User: What is the target, and where does the binder sit?

Model: It is RelE, the toxin of the RelE/RelB toxin-antitoxin system from Pseudomonadota. The site spans its C-terminal helix and neighbouring loops and strands.

User: The target sequence is: MLTTITELPEYIKRADSLLTDFERRAVIDYLAEHPLAGDVMEGTGGIRKLRWGRGSKGKSGGVRVIYYYHDQRIPLYLLTMFGKGERANLSKADRNALSRLVSILVRTALEVNHG

The starting antibody Fv is: VH: EVQLVESGGGLVQPGGSLRLSCAASGFTFDDYAMNWVRQAPGKGLEWVGEIVERLDLLTTHYAESVKGRFTISRDDSKNSLYLQMNSLKTEDTAVYYCAREPLGLGGFTVPNSGDFPWGQGTTVTVSS VL: DIVMTQTPLSLSVTPGQPASISCKSSQSVTVDDIVSHLNWVLQKPGQSPQRLIYEGSDRASGVPDRFSGSGSGTDFTLKISRVEAEDVGVYYCMQDLVGLTFGQGTKLEIK

Backbone model:
């Protein structure tokens, strides 16, 4: 069963900058089939990081796709993306903001489903 | 530099309606969740509700004490937050503050995680 | 519903002396045992509230280092190492994990 994917505006902006159209679609197709593939980032309440790309030695390190997946009741949310040489880890402040965002996303999605 | 200025408070009778405004400046308004918080005379702070514009959806959440009577809205073109208050009760008498939450998912380089700016407040008095 | 309970509800402190305020939540506000959604907010007389501490222990911009926060899970403490006259006001703990919930407030006065 495939998961519905929703791209946040920040993700769209980053993906337009960092990925080709084919790579962007490939990320979506992969996560629709494998929503749990990314590693959970501690302190975020379930946000995941997926390293994406076919790294060659010395030319590219790929990107890190930041997303949230709760379950099939709500869409998988593509949140943002980091390119080569950008943040290796989220700061404590970033994790705080992200876990608050997760709380909002879940509450909103469950209220829509129940309403 | 960040400024939030509430207005629209006043005296109203029970059962009446009032609309509060919050004018925002000094930041990219549509990047942030916004809150209303109130403080009854001589009492502590009480959350009223939030409005978030993410995921191509506009979502609101309210404290149980105001649900069904109050409506939060925003107009990003005017950098403004609104609180429509209907069916007002004497217990709604308070100073009403707007407050900006930090959401750290903006650009990589500008987290405002330490800031939680509040306006000066506007006073609503509900009295028969 | 997360209930925040502060103690004491008032303090009268001689300038230069320390002060300590406790906050207990009815359930944990620390995500993954790492990220605490616990804030300390000060409302000075006649002013709007301002955040002093976020994430349990981090000082907001411009907050003097005599303010410190500690704790995790359900138990949090705000300490002022040397109280000054400008520190008078009401201190609130606030969780921001599930909605916003404030403690009752602790009024600090100079004696």

Numbering is sequential along each chain. H: and L: mark the binder's heavy and light chains, and target residues have no prefix.

Model: Every structure and outcome here is computed rather than measured, so each is at best a plausible estimate.

User: The first trial is L:Asp96Trp, where the aspartate grazes Arg100. Is binding tighter or looser?

Model: Looser, by prediction, so the start remains the incumbent, the best design so far. No reliable pose emerges; tryptophan may be too bulky here.

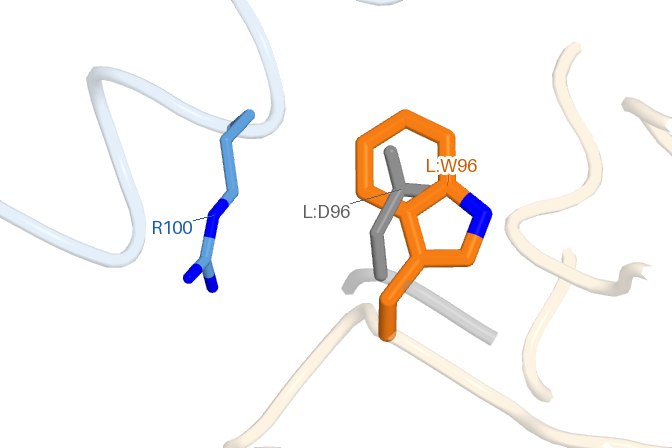
L:Asp96Trp beside Arg100, with the old side chain gray, the new one orange and target residues blue. The close-ups each come from a single predicted structure, whose polar contacts are dashed; a bond that most other predictions lack is treated as absent in the text.

User: H:Asp56 just brushes Glu7. If the incumbent acquires H:Asp56Gly, which way does binding move?

Model: Sharply upward, as modelled, and the substitution is kept. Glycine only skims Pro9, but H:Arg54 gains a hydrogen bond to the Ala97 backbone, and Arg107 trades its H:Glu50 salt bridge for contact with H:Trp47. Added flexibility, or losing an acid near Glu7, may let the loop resettle.

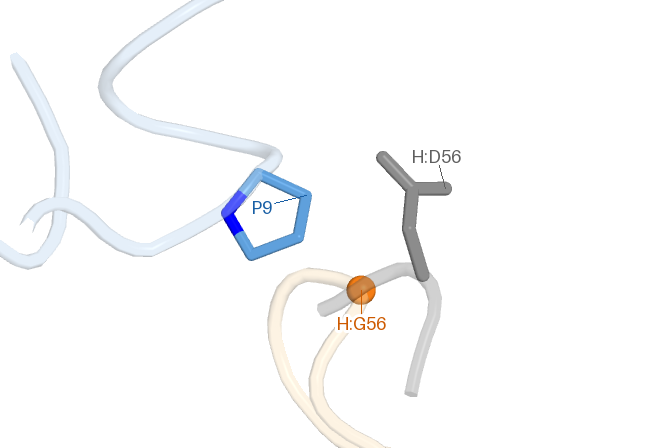
H:Asp56Gly near Pro9, with the old binder overlaid on the new pose.

User: L:Asp32 hydrogen-bonds to the backbone of Gly43, Thr44 and Gly45. Does L:Asp32Tyr leave affinity intact?

Model: No, predicted affinity drops steeply, and the pose is uncertain. A small carboxylate can gather several backbone NH groups, which tyrosine probably cannot.

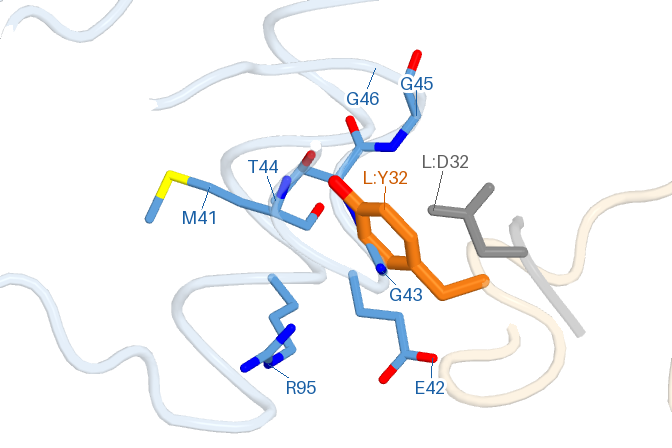
L:Asp32Tyr overlaid on the earlier pose, by Gly43, Thr44 and Gly45.

User: L:Val31 rests against Ser99. How does L:Val31Asn rank against the incumbent?

Model: Far below it in predicted binding, with no dependable placement. Branched, nonpolar valine may help shape this loop.

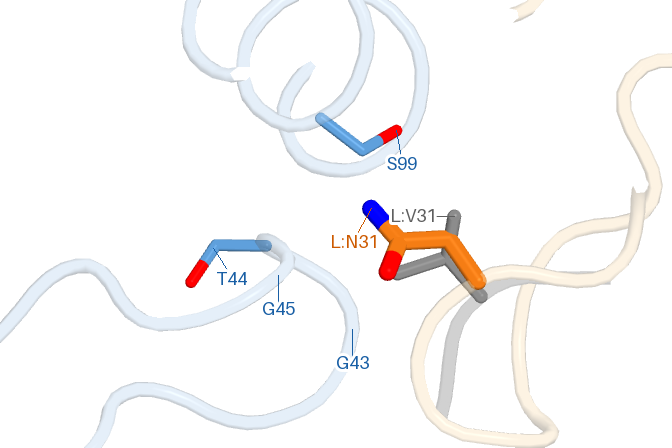
L:Val31Asn overlaid on the earlier pose, near Gly43 and Ser99.

User: L:His37 lies against Asn96 and Arg100 and hydrogen-bonds to Ser99. Does L:His37Asn raise, lower or preserve binding?

Model: It greatly lowers computed binding and leaves the pose unresolved. Asparagine is presumably too short to replace the ring's contacts.

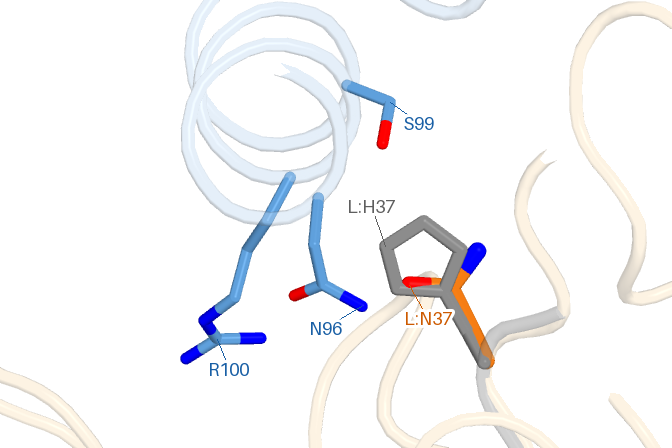
L:His37Asn overlaid on the earlier pose, with Asn96, Ser99 and Arg100.

User: L:Val35 touches Gly43, Arg95 and Asn96. Does L:Val35Asp make a better or worse binder?

Model: A much worse one is predicted, without a trustworthy pose. Burying a charge between loop and helix is probably costly, even near Arg95.

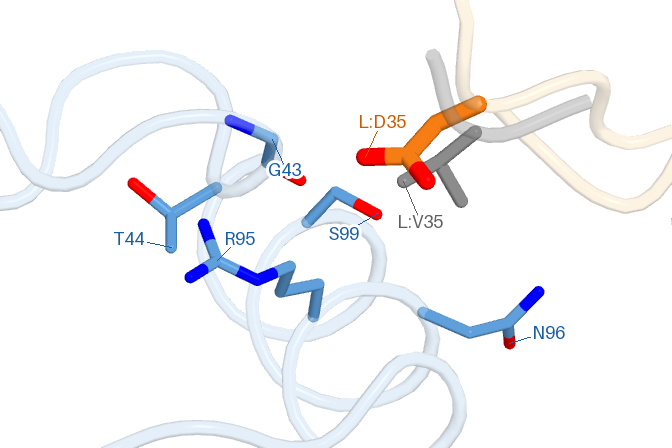
L:Val35Asp overlaid on the earlier pose, among Gly43, Arg95 and Asn96.

User: Does L:Val35Leu, at that same valine, bind more tightly or loosely than the incumbent?

Model: More loosely, in the prediction. Leucine keeps Arg95 and Asn96 but exchanges Gly43 for Lys92, suggesting that shape matters as well as nonpolar character.

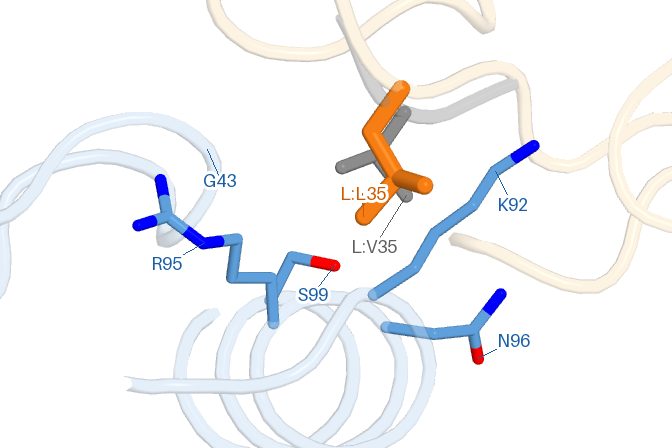
L:Val35Leu with Gly43, Lys92, Arg95 and Asn96.

User: H:Arg54 contacts Ala97 and Leu101, hydrogen-bonding to the former's backbone, and the L:Asp96 backbone now bonds to Arg100. With H:Arg54Met and L:Asp96Asn together, where does binding go?

Model: Upward, as computed, and both are carried forward. Methionine keeps Leu101, asparagine keeps the backbone bond, and H:Leu103 meets Arg100. This trial alone cannot apportion the credit.

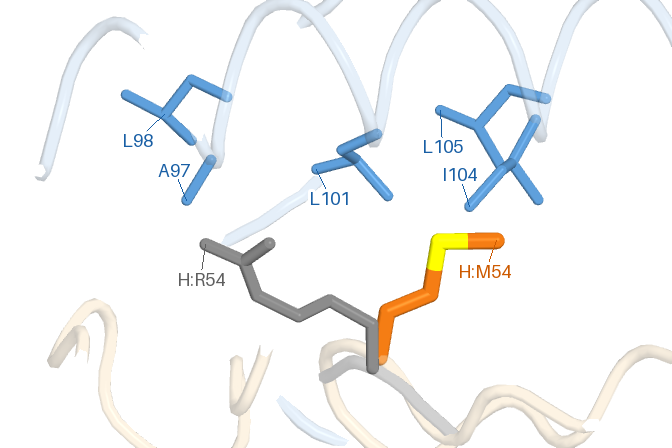
H:Arg54Met near Ala97, Leu101 and Ile104.

User: H:Met54 leans on Leu101. Does the reversal H:Met54Arg leave affinity intact?

Model: No, expected affinity drops although the Ala97 hydrogen bond returns. This isolates a benefit from methionine, which probably suits the hydrophobic helix face better than a charge does.

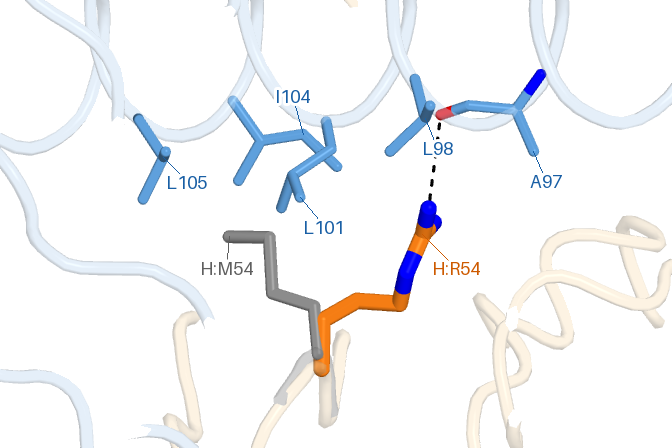
H:Met54Arg near Ala97, Leu101 and Ile104.

User: H:Glu101 forms a salt bridge with Arg100. Where does H:Glu101Trp rank?

Model: Below the incumbent in modelled binding. Tryptophan hardly reaches Arg100, and the lost charge pair is the likely cost.

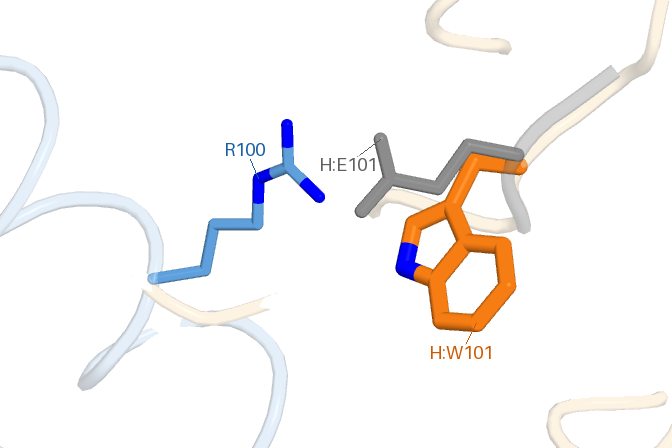
H:Glu101Trp beside Arg100.

User: H:Val52 touches Ile104, and H:Met54 touches Leu101. What do H:Val52Gln and H:Met54Tyr together do to binding?

Model: They are predicted to lower it greatly. Both contacts persist, but H:Leu57 leaves Leu8 and H:Leu103 leaves Arg100. Larger, more polar side chains may disturb the fit, though neither can be blamed individually.

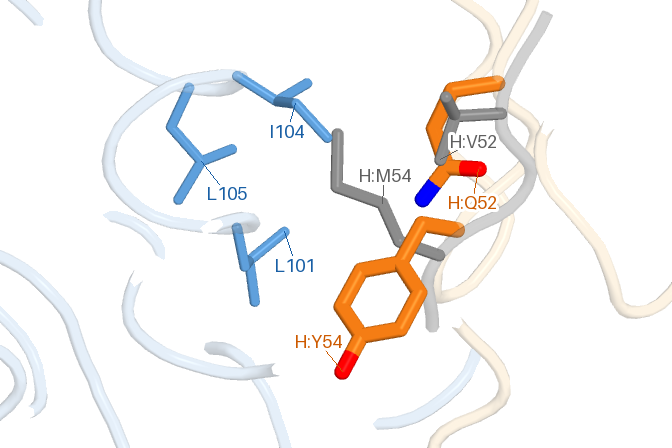
H:Val52Gln and H:Met54Tyr with Leu101, Ile104 and Leu105.

User: H:Gly107 has no consistent target contact. Is H:Gly107Phe a better or worse binder?

Model: A better one by prediction, and it becomes the incumbent. The ring nestles among Met41, Ile66, Thr80, Phe82, Leu90 and Leu98, while H:Phe108 gives up Thr80 and Leu98. It appears to fill a largely hydrophobic pocket.

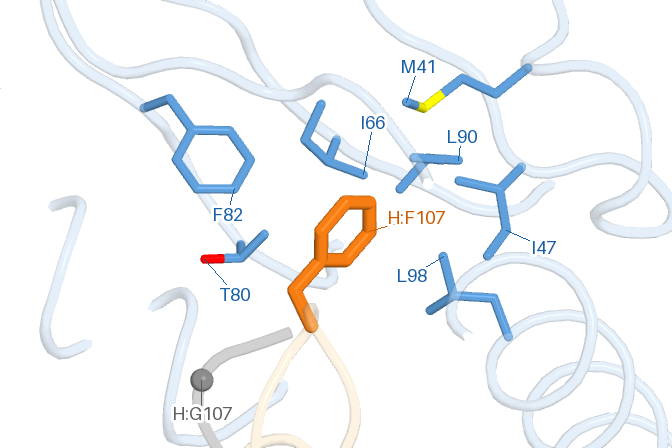
H:Gly107Phe among Met41, Ile66, Phe82 and Leu98, with the old binder overlaid on the new pose.

User: L:Glu55 touches Asn96 and forms a salt bridge with Lys92. Is L:Glu55Gln tighter or looser?

Model: Neither; predicted binding is similar, and the incumbent stays. Glutamine touches both residues without the salt bridge, so that charge pair seems to add little.

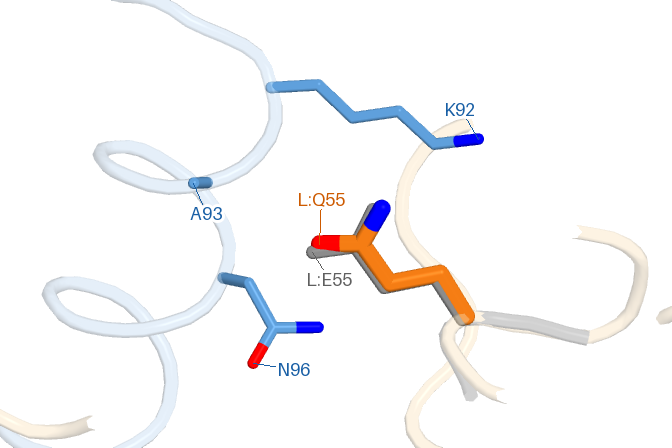
L:Glu55Gln with Lys92, Ala93 and Asn96.

User: L:Gly99 has only glancing contact with Arg100 and Arg107. Which way would L:Gly99Ile move binding?

Model: Probably nowhere; the prediction stays flat, and glycine remains. Isoleucine meets Arg107, which also pairs with L:Asp1, but H:Tyr62 and L:Asp32 lose hydrogen bonds. Gains and losses may cancel.

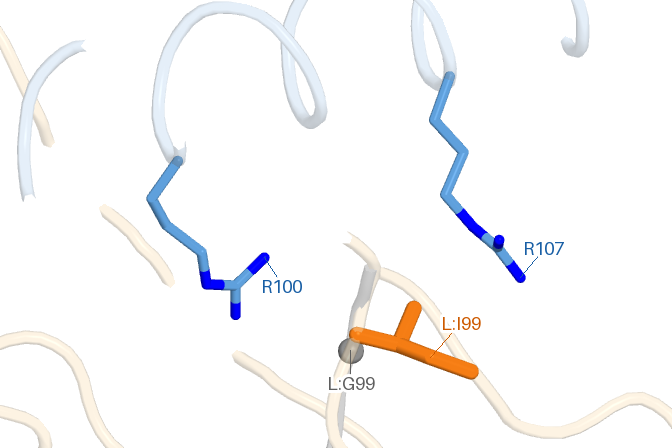
L:Gly99Ile with Arg100 and Arg107.

User: H:Leu55 contacts Leu8, Glu10, Leu79 and Leu101, while H:Phe108 contacts Phe82, Ala88, Leu90 and Asp94. Do H:Leu55Tyr and H:Phe108Ile together leave affinity intact?

Model: No, computed affinity falls sharply. Tyrosine retains the backbone bond to Glu10 but swaps Leu101 for Thr80, and isoleucine merely brushes Asp94. Lost hydrophobic packing is a plausible cause, with each substitution's share unknown.

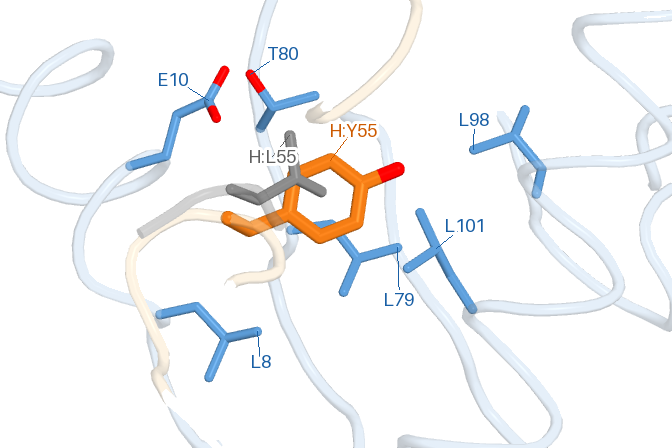
H:Leu55Tyr with Leu8, Glu10, Leu79, Thr80 and Leu101.

User: L:Asp32 still bonds to the backbone from Gly43 to Gly45. How does L:Asp32Tyr rank against the present incumbent?

Model: Below it in predicted binding. This time tyrosine has a pose, against Val40, Glu42 and Gly43, but that contact apparently cannot repay the lost hydrogen bonds.

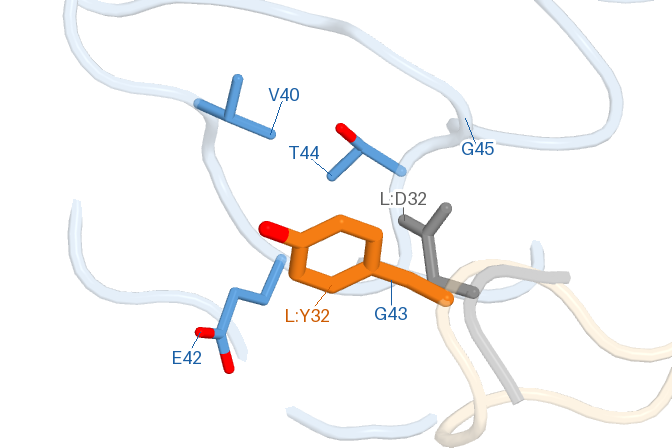
L:Asp32Tyr with Val40, Glu42 and Gly43.

User: H:Thr109 touches Ala93 and Ala97, and its backbone bonds to Asp94. Does H:Thr109Lys raise, lower or preserve binding?

Model: It lowers modelled binding. Lysine loses those contacts and scarcely meets Asp94 despite their opposite charges. Compact threonine probably fits better against the helix.

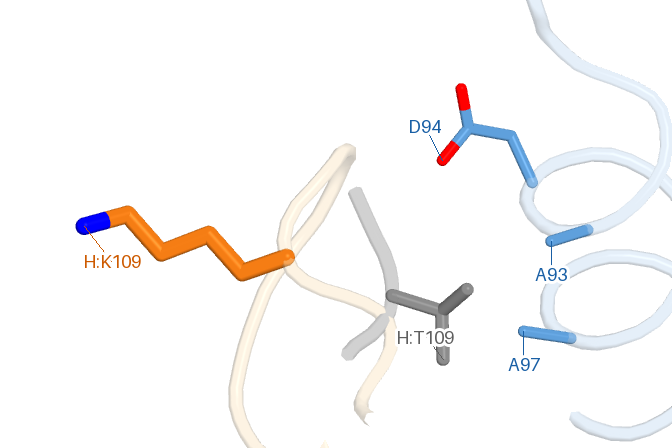
H:Thr109Lys with Ala93, Asp94 and Ala97.

User: Which design ranks highest overall?

Model: The one carrying H:Arg54Met, H:Asp56Gly, H:Gly107Phe and L:Asp96Asn. Its predicted binding is far better than the start's, and its interface is confidently modelled.

Its sequence is: VH: EVQLVESGGGLVQPGGSLRLSCAASGFTFDDYAMNWVRQAPGKGLEWVGEIVEMLGLLTTHYAESVKGRFTISRDDSKNSLYLQMNSLKTEDTAVYYCAREPLGLGFFTVPNSGDFPWGQGTTVTVSS VL: DIVMTQTPLSLSVTPGQPASISCKSSQSVTVDDIVSHLNWVLQKPGQSPQRLIYEGSDRASGVPDRFSGSGSGTDFTLKISRVEAEDVGVYYCMQNLVGLTFGQGTKLEIK

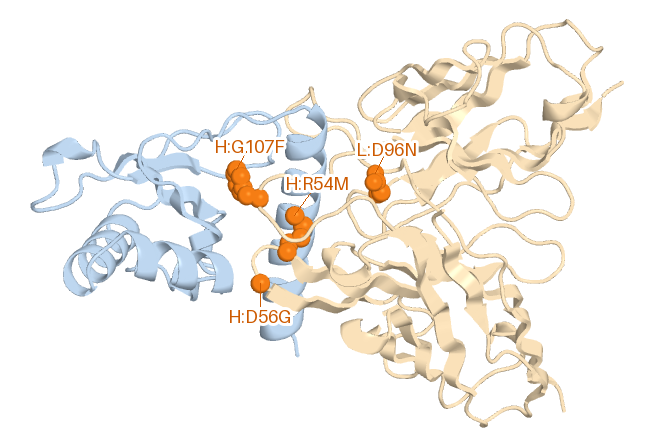
The final complex, with the target pale blue, the binder pale orange and side chains that differ from the start as orange spheres.

User: What does this target want from a binder?

Model: The predictions favor nonpolar side chains on its hydrophobic face, with H:Phe107 in the pocket by Phe82 and Leu98 and H:Met54 on Leu101, plus flexible H:Gly56 nearby. H:Val52, H:Leu55 and H:Phe108 also cover this face, though their individual contributions are untested.

Around it, they favor acidic H:Glu101 at Arg100, L:Asp32 on the Gly43 loop backbone, the L:His37 ring at Ser99, and compact, branched L:Val31, L:Val35 and H:Thr109. L:Glu55 tolerates glutamine, and L:Gly99 tolerates isoleucine.

They disfavor bulky aromatics in place of L:Asp32, L:Asp96 or H:Glu101, long basic residues in place of H:Met54 or H:Thr109, asparagine in place of L:Val31 or L:His37, and an acid or extra length at L:Val35.